Biochemist: The target is profilin, an actin-binding protein, from a percomorph fish: MSWQGYIDNLKTADQSGTCPVAEAAICGITSGQESVWASSPGIQVTVDEIKKLGASDRSSFAQNGVHIGGVRCRLIRDQMDFDGVFALDLKTSADAEGNTFSICVGKAKTAIVIAKGTKDASGGQVSSKVFKIVEYLRKAGY

The starting design is a 77-residue minibinder: MSELERRKEEALRRAKELVESGNPVVKEAEPALELYEEMMLDVFENSGSEKAKRAAVKQFEKFLDALAEEIREAERQ

Co-folded model of the target and the binder:
Amino acid sequence: MSWQGYIDNLKTADQSGTCPVAEAAICGITSGQESVWASSPGIQVTVDEIKKLGASDRSSFAQNGVHIGGVRCRLIRDQMDFDGVFALDLKTSADAEGNTFSICVGKAKTAIVIAKGTKDASGGQVSSKVFKIVEYLRKAGY
Amino acid sequence: MSELERRKEEALRRAKELVESGNPVVKEAEPALELYEEMMLDVFENSGSEKAKRAAVKQFEKFLDALAEEIREAERQ
């Protein structure tokens, strides 16, 4: 129940009546214990990706990009250490059909929440879902 | 009272009973339960979309059903 319940919640329709999140993962970021705790089927986050996302020094993301589930993304905004936000906003490279997708990575104390939007979802729609999950993870001590 | 309002109220009643039971399975799930509850309530208060309300109550009901099943599984052991 525990971690899968948060994935299922991310994939629930928002106030518009549609779900802006296509794929999601929750990962532990404790040094030496990085792992995927739960994931939807369409995203495969690696330990190396988790380590980079959980690191205090993310200064290379703006120049080098960041990989999420093997997909290269460019940095839109990094507020992961900003109180009341705790989020990284990304945009994927275009796929074979030319589509790009918003990704938001939220940071709790010992976990990160990754959400990849649907084709039509705005970055704000995706990040709003992530903010709520991070709030509840932090409340629960994560 | 509409069908969706009735379902919302029943789901809230189920959640309250589970929390008040003191069951250890429920205590572990309580942050997720609060999240689903808050989401459903927020949709009912702030959305004009019947589609959104129906989706929110359905998802909370599914969460509660899964939690009830987890409780039954724990009691078998």
């Amino acid at each position: 129940m525990s971690w899968q319940g948060y994935i299922d919640n991310l994939k629930t329709a928002d106030q518009s009546g549609t779900c802006p999140v296509a794929e999601a993962a929750i990962c532990g970021i404790t040094s030496g214990q990085e792992s995927v705790w739960a994931s939807s089927p369409g995203i495969q986050v690696t330990v190396d990706e988790i380590k980079k996302l959980g690191a205090s020094d993310r200064s290379s993301f703006a120049q080098n990009g960041v990989h999420i589930g093997g997909v290269r993304c460019r940095l839109i905004r990094d507020q992961m250490d900003f109180d009341g936000v705790f989020a990284l906003d990304l945009k994927t490279s275009a796929d074979a059909e030319g589509n790009t997708f918003s990704i938001c990575v939220g940071k709790a104390k010992t976990a990160i929440v990754i959400a990849k939007g649907t084709k039509d979802a705005s970055g704000g729609q995706v990040s709003s879902k992530v903010f709520k999950i991070v709030e509840y993870l932090r409340k629960a001590g994560y | 009272m509409s069908e969706l309002e009735r379902r919302k109220e029943e789901a809230l009643r189920r959640a309250k009973e589970l929390v008040e039971s003191g069951n250890p399975v429920v205590k572990e799930a309580e942050p997720a339960l609060e999240l689903y509850e808050e989401m459903m309530l927020d949709v009912f208060e702030n959305s004009g979309s019947e589609k959104a309300k129906r989706a929110a109550v359905k998802q909370f009901e599914k969460f509660l059903d899964a939690l009830a099943e987890e409780i039954r599984e724990a009691e078998r052991q």

How does it sit on the target?

Structural biologist: The structures and binding effects here all come from computation, not measurement. The binder presents its second and third helices. On helix 2, Leu35 nestles among the target's helical residues Tyr6, Asn9, Lys132, Ile133 and Tyr136, while binder Glu34 and Glu38 form salt bridges with target Lys139 and Lys132. Helix 3 reaches the target's Met1 and its loop from Thr12 to Gly17.

Biochemist: What does E38A/M39L do on helix 2?

Structural biologist: Predicted affinity decreases, and the design has no reliable docked position. In the parent, Glu38 pairs with target Lys132 and hydrogen-bonds to Tyr136, while Met39 rests on target Asn9. Alanine can make neither polar bond, which may outweigh any relief from removing a charge near target Glu135. The leucine could also contribute.

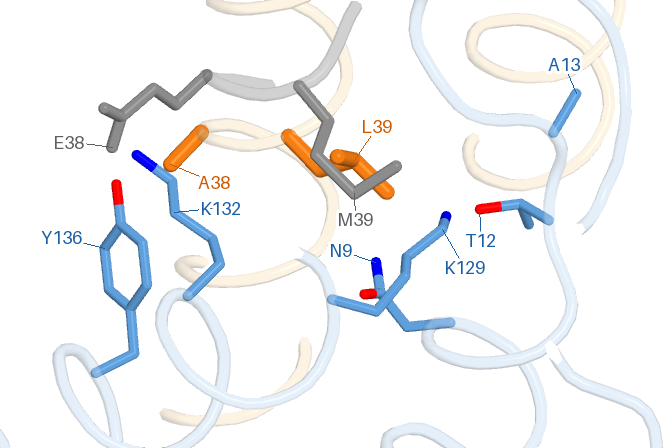
The M39L/E38A edits near target Asn9, Lys132 and Tyr136, with old side chains gray, new ones orange and target residues blue. Only one of the repeated predictions is pictured each time, with dashes for its possible hydrogen bonds; the text counts only contacts that most of the models share.

Biochemist: Back on the starting design, what about Y36D/L67F?

Structural biologist: That pair is predicted to be harmful, with no dependable placement. Binder Tyr36 lies against target Asn9 and hydrogen-bonds to the backbone of Gly5 and Asn9. Aspartate is much shorter and would bring a negative charge near target Asp8. Binder Leu67 only grazes target Met1, so I suspect the tyrosine's loss, though the edits aren't separated.

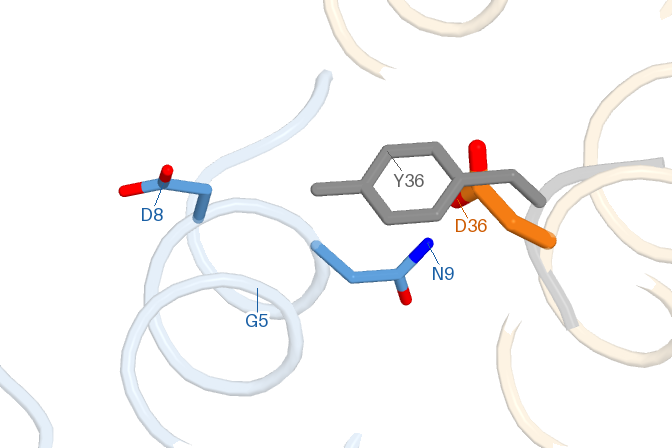
Y36D, overlaid on the parent's pose, with target Gly5, Asp8 and Asn9.

Biochemist: And L35P/S49M, one in helix 2 and one in a loop?

Structural biologist: Predicted affinity decreases, and the binding mode becomes uncertain. Proline would give up much of Leu35's packing between the target's helices, and it lacks the backbone NH that a helix needs. Binder Ser49 merely skims target Gln15 to Gly17, so the methionine's part is unclear.

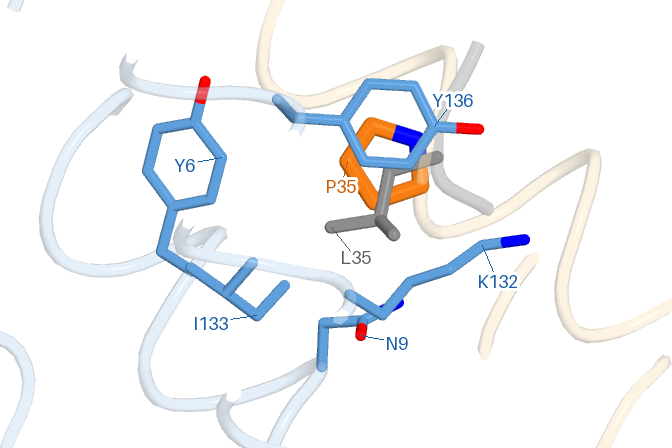
L35P among target Tyr6, Asn9, Lys132, Ile133 and Tyr136.

Biochemist: E34W/L35F puts aromatic rings side by side. How does it fare?

Structural biologist: It is predicted to be harmful, and no convincing complex emerges. Tryptophan cannot keep Glu34's salt bridge to target Lys139. Phenylalanine is hydrophobic like leucine, but its rigid ring may not fit between target Tyr6 and Tyr136. Either edit could be responsible.

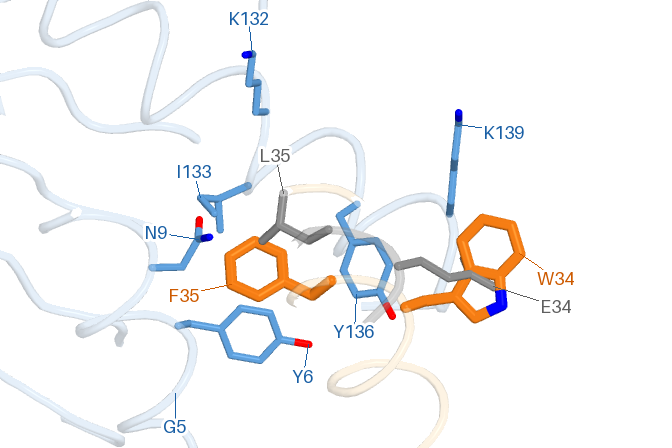
L35F/E34W with target Tyr6, Ile133, Tyr136, Lys139 and their neighbors.

Biochemist: What happens with L35K alone?

Structural biologist: Predicted affinity decreases here too, with no trustworthy docking, and this time position 35 alone is responsible. Lysine would put a charge where leucine meets target Ile133 and the tyrosine rings, close to the positive Lys132. The site probably wants a nonpolar side chain.

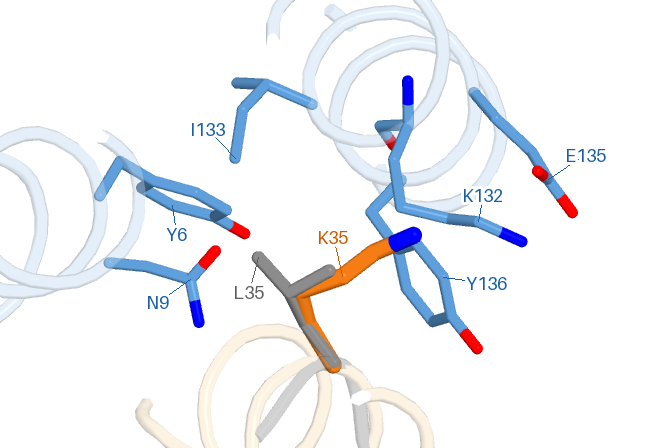
L35K, superimposed on the parent's pose, near target Tyr6, Lys132, Ile133 and Tyr136.

Biochemist: How about A32Y/E70Y, a tyrosine on each helix?

Structural biologist: The combination is predicted to be harmful, leaving the binder's placement unresolved. Binder Ala32 sits directly against target Tyr6, where another large ring may be too bulky. Binder Glu70 has only a glancing contact with target Met1, but its replacement could matter too.

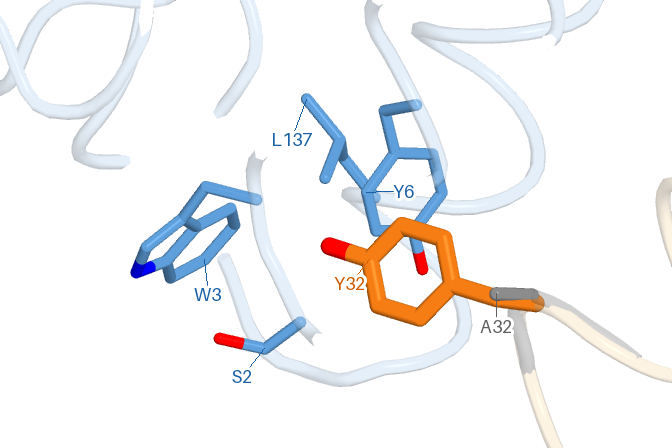
A32Y, placed on the parent's pose, with target Ser2, Trp3, Tyr6 and Leu137.

Biochemist: What does A55L do on helix 3?

Structural biologist: Predicted affinity increases, and this design becomes the parent. Ala55 only brushes target Ala13, and leucine brushes both Ala13 and Gly17. Elsewhere, binder Glu38 is no longer close to the like charge of target Glu135, but it stops packing on Tyr136, and binder Ala52 leaves target Gln15. Extra nonpolar surface near the loop may help, though such faint contacts don't fully explain the gain.

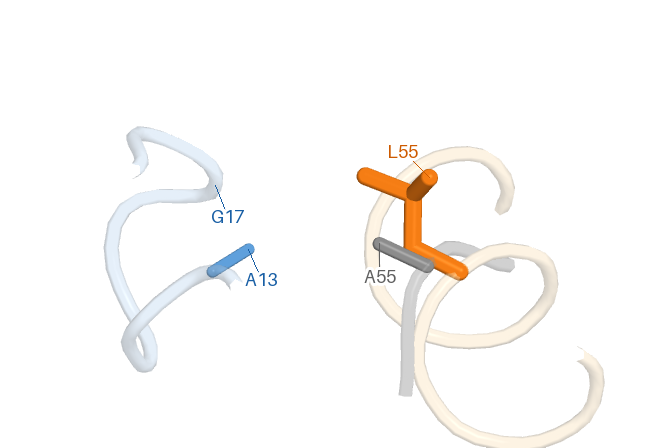
A55L beside target Ala13 and Gly17.

Biochemist: With Leu55 in place, what about A32V/A52T?

Structural biologist: This is predicted to be helpful, so both edits join the parent. Val32 lies against target Gly5 as well as Tyr6, although alanine's backbone hydrogen bond to Tyr6 goes. Thr52 meets target Gln15, where alanine had no lasting contact. Binder Tyr36 loses its bond to target Gly5 but reaches Thr12, Leu55 settles on target Gly17, and binder Gln59 bonds to the Ala13 backbone. Modest enlargements seem to fill gaps, though neither edit can claim the credit alone.

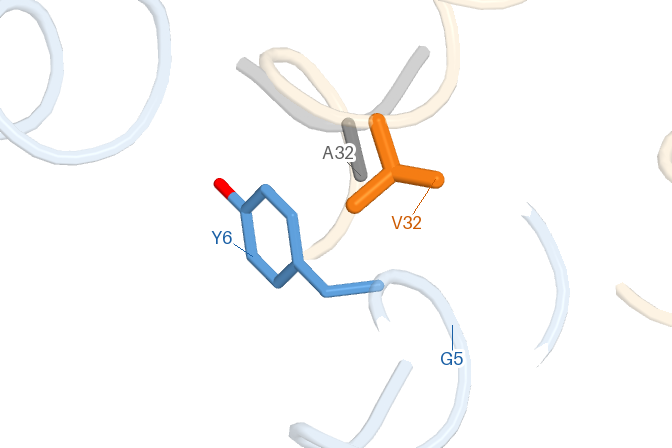
A32V against target Gly5 and Tyr6.

Biochemist: And A29D/L55F on that parent?

Structural biologist: Predicted affinity decreases sharply. Asp29 gains a hydrogen bond to the backbone of target Ser2, where alanine only skirted Met1. But Phe55 loses leucine's hold on target Gly17, and binder Tyr36, Thr52 and Gln59 each lose a contact with the same target loop. The ring may unsettle that region, although the aspartate could also shift the binder.

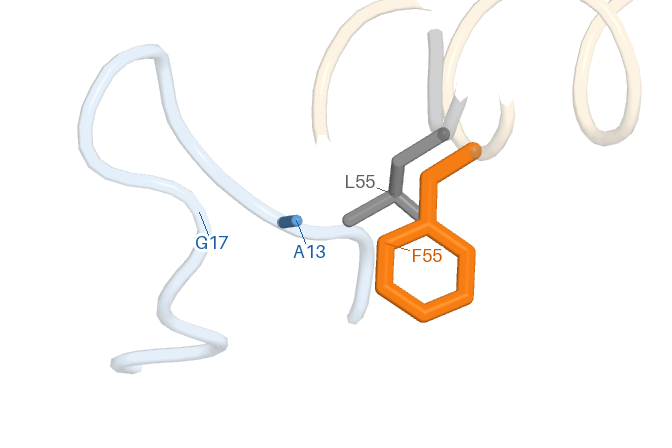
L55F with target Ala13 and Gly17.

Biochemist: What comes of E34K/L35E, which changes the charges on helix 2?

Structural biologist: It is predicted to be very harmful, with no credible binding mode. In this parent, Glu34 hardly meets target Tyr136, while Leu35 packs against target Asn9, Lys132 and Tyr136. Glutamate would put a charge into that packed site, and the new lysine could repel target Lys139.

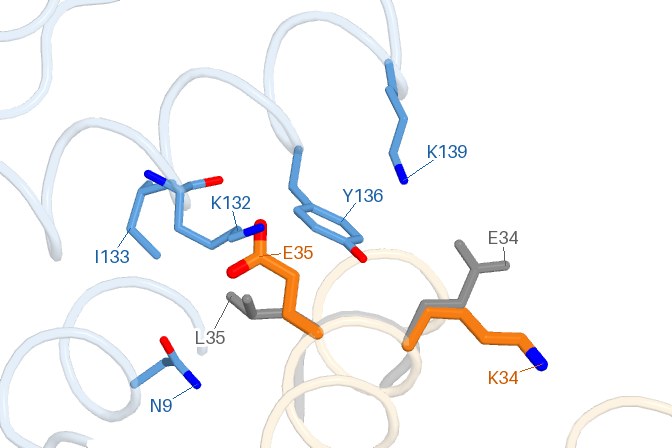
L35E/E34K, overlaid on the parent's pose, near target Lys132, Tyr136 and Lys139.

Biochemist: And L55A/E70Y, both on helix 3?

Structural biologist: There is a large decrease in predicted affinity, and the docking is unreliable. Alanine removes the bulk that Leu55 sets against target Gly17. Binder Glu70 by now rests on target Met1 and hydrogen-bonds to its backbone, an arrangement tyrosine may not preserve. Undoing A55L plausibly costs something, but E70Y also appeared in an earlier losing pair.

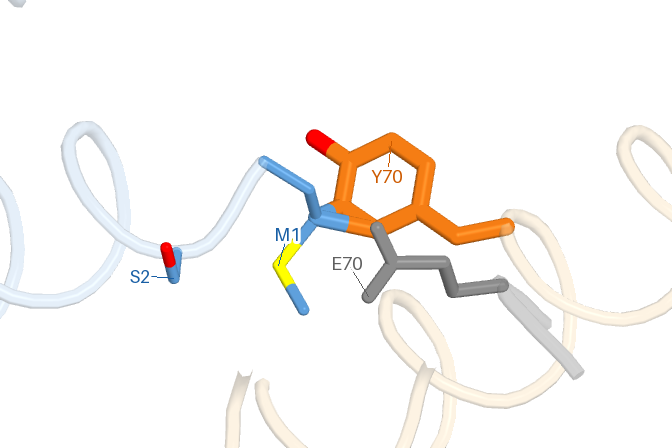
E70Y next to target Met1 and Ser2.

Biochemist: What does L35E do by itself?

Structural biologist: It is predicted to be strongly harmful, again without a settled position on the target, so the earlier pair didn't need E34K to suffer. Glutamate might seem a partner for target Lys132, but stripping water from a carboxylate and losing leucine's packing probably cost more. Neither charge suits this position.

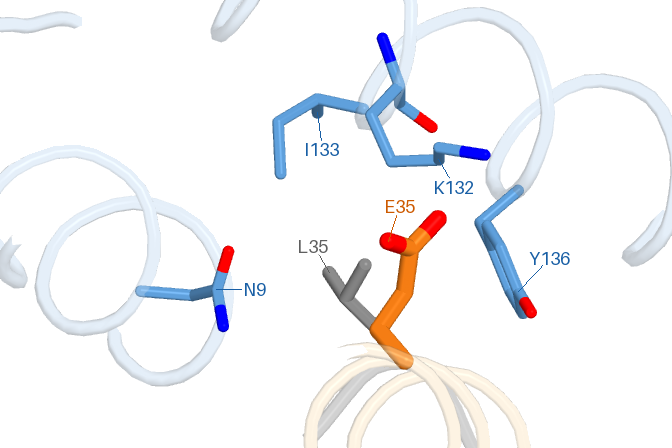
L35E, superimposed on the parent's pose, with target Asn9, Lys132, Ile133 and Tyr136.

Biochemist: Q59L swaps an amide for a hydrocarbon on helix 3. What follows?

Structural biologist: Predicted affinity decreases steeply, and no reliable complex is found. Binder Gln59 lies on target Thr12 and Ala13 and hydrogen-bonds to the Ala13 backbone. Leucine offers similar bulk but cannot make that bond. Loops often leave backbone groups available, and this one appears to need a polar partner.

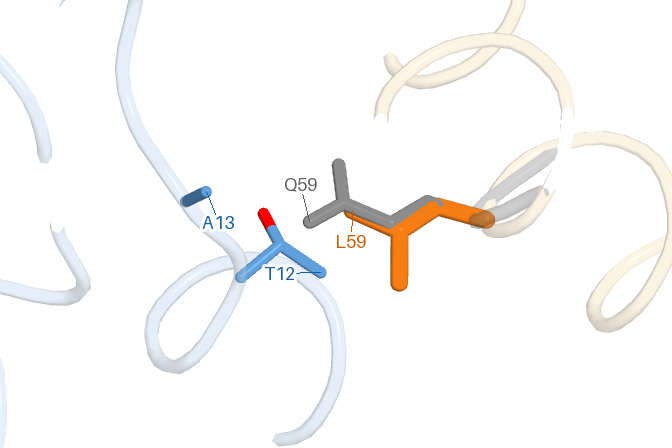
Q59L, placed on the parent's pose, beside target Thr12 and Ala13.

Biochemist: Y36F removes just a hydroxyl. Does that matter?

Structural biologist: Yes, it is predicted to be harmful. The ring keeps target Asn9 but exchanges Thr12 for Asp8. Binder Met39 moves from target Asn9 to Thr12, Thr52 takes over target Gly17 from Leu55, and Glu34 regains its salt bridge to target Lys139. Tyr36 has no steady hydrogen bond to the target in this parent, so the loss isn't neatly explained. The hydroxyl may help position the ring.

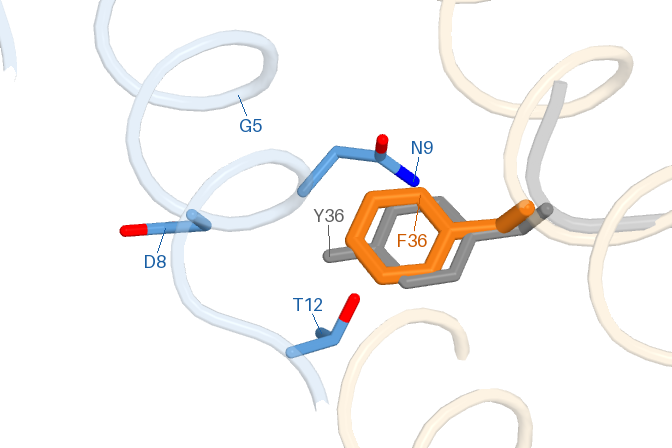
Y36F with target Gly5, Asp8, Asn9 and Thr12.

Biochemist: What about E28D/V43I, toward opposite ends of helix 2?

Structural biologist: Predicted affinity increases greatly, and this becomes the parent. Asp28 hydrogen-bonds to the backbone of target Met1, whereas the longer glutamate had no persistent contact. Ile43 packs against target Asp14 and Gln15, where valine only grazed Gln15. Between them, binder Glu34, Leu35 and Glu38 gain packing on target Tyr136, Ile133 and Lys132, respectively, though Met39 leaves target Asn9. Securing both ends may seat the helix better, but each edit's share is unknown.

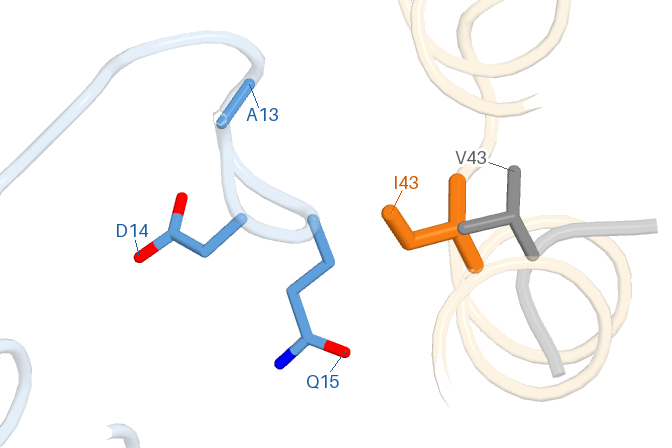
V43I alongside target Ala13, Asp14 and Gln15.

Biochemist: How does L35M fare on the new parent?

Structural biologist: Predicted affinity decreases, although the design still docks. Methionine keeps target Tyr6, Asn9, Ile133 and Tyr136 but loses Lys132, and binder Ile43 slips off target Asp14. Binder Glu38 also ends up farther from target Glu135, which doesn't compensate. Being nonpolar seems insufficient, and leucine's compact, branched shape probably fits best.

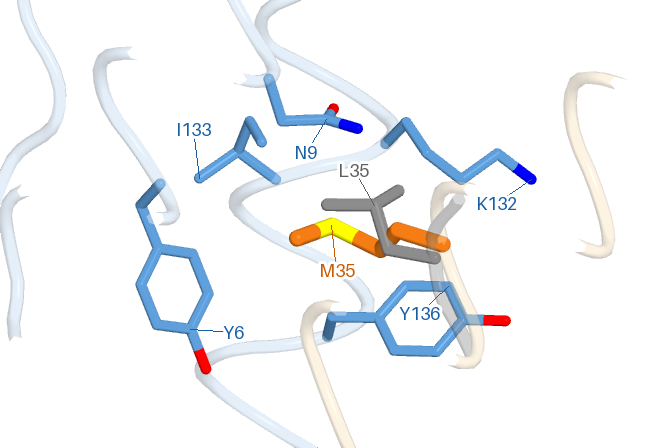
L35M surrounded by target Tyr6, Asn9, Lys132, Ile133 and Tyr136.

Biochemist: And E34S, next door?

Structural biologist: It is predicted to be harmless, with affinity about level, so the parent stays. Serine still packs on target Tyr136 and adds a hydrogen bond to it involving the backbone. Glu34 has no steady salt bridge to target Lys139 in this parent, which may be why its charge is dispensable.

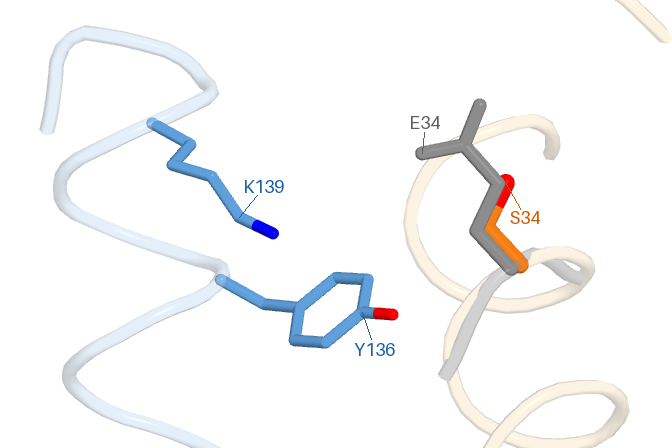
E34S near target Tyr136 and Lys139.

Biochemist: Which design comes out best overall?

Structural biologist: The one carrying E28D/A32V/V43I/A52T/A55L. Its predicted affinity is far above the starting design's, and its interface is modelled with confidence.

Its sequence is: MSELERRKEEALRRAKELVESGNPVVKDAEPVLELYEEMMLDIFENSGSEKTKRLAVKQFEKFLDALAEEIREAERQ

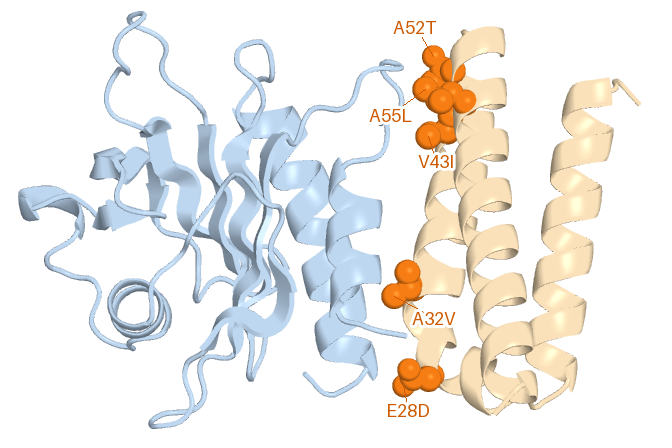
The whole final complex, with the target pale blue, the binder pale orange and side chains that differ from the start as orange spheres.

Biochemist: So what does this target want from a binder?

Structural biologist: The predictions favor leucine at binder position 35, amid target Tyr6, Asn9, Lys132, Ile133 and Tyr136. They favor Tyr36 against target Asn9 and Thr12, and a hydrogen-bonding Gln59 at the backbone of target Ala13. Along the target's loop, they favor medium-sized side chains: Leu55 and, on evidence from paired edits, Ile43 and Thr52. Pairs also support binder Val32 against target Gly5 and Tyr6, Asp28 at the Met1 backbone, and keeping Glu38 opposite Lys132. Position 34 can be serine or glutamate.

They argue against a charge or methionine at binder position 35, phenylalanine at 36 and leucine at 59. Less certainly, since these came in pairs, they disfavor proline at 35, aspartate at 36 and large rings at 32, 35, 55 or 70.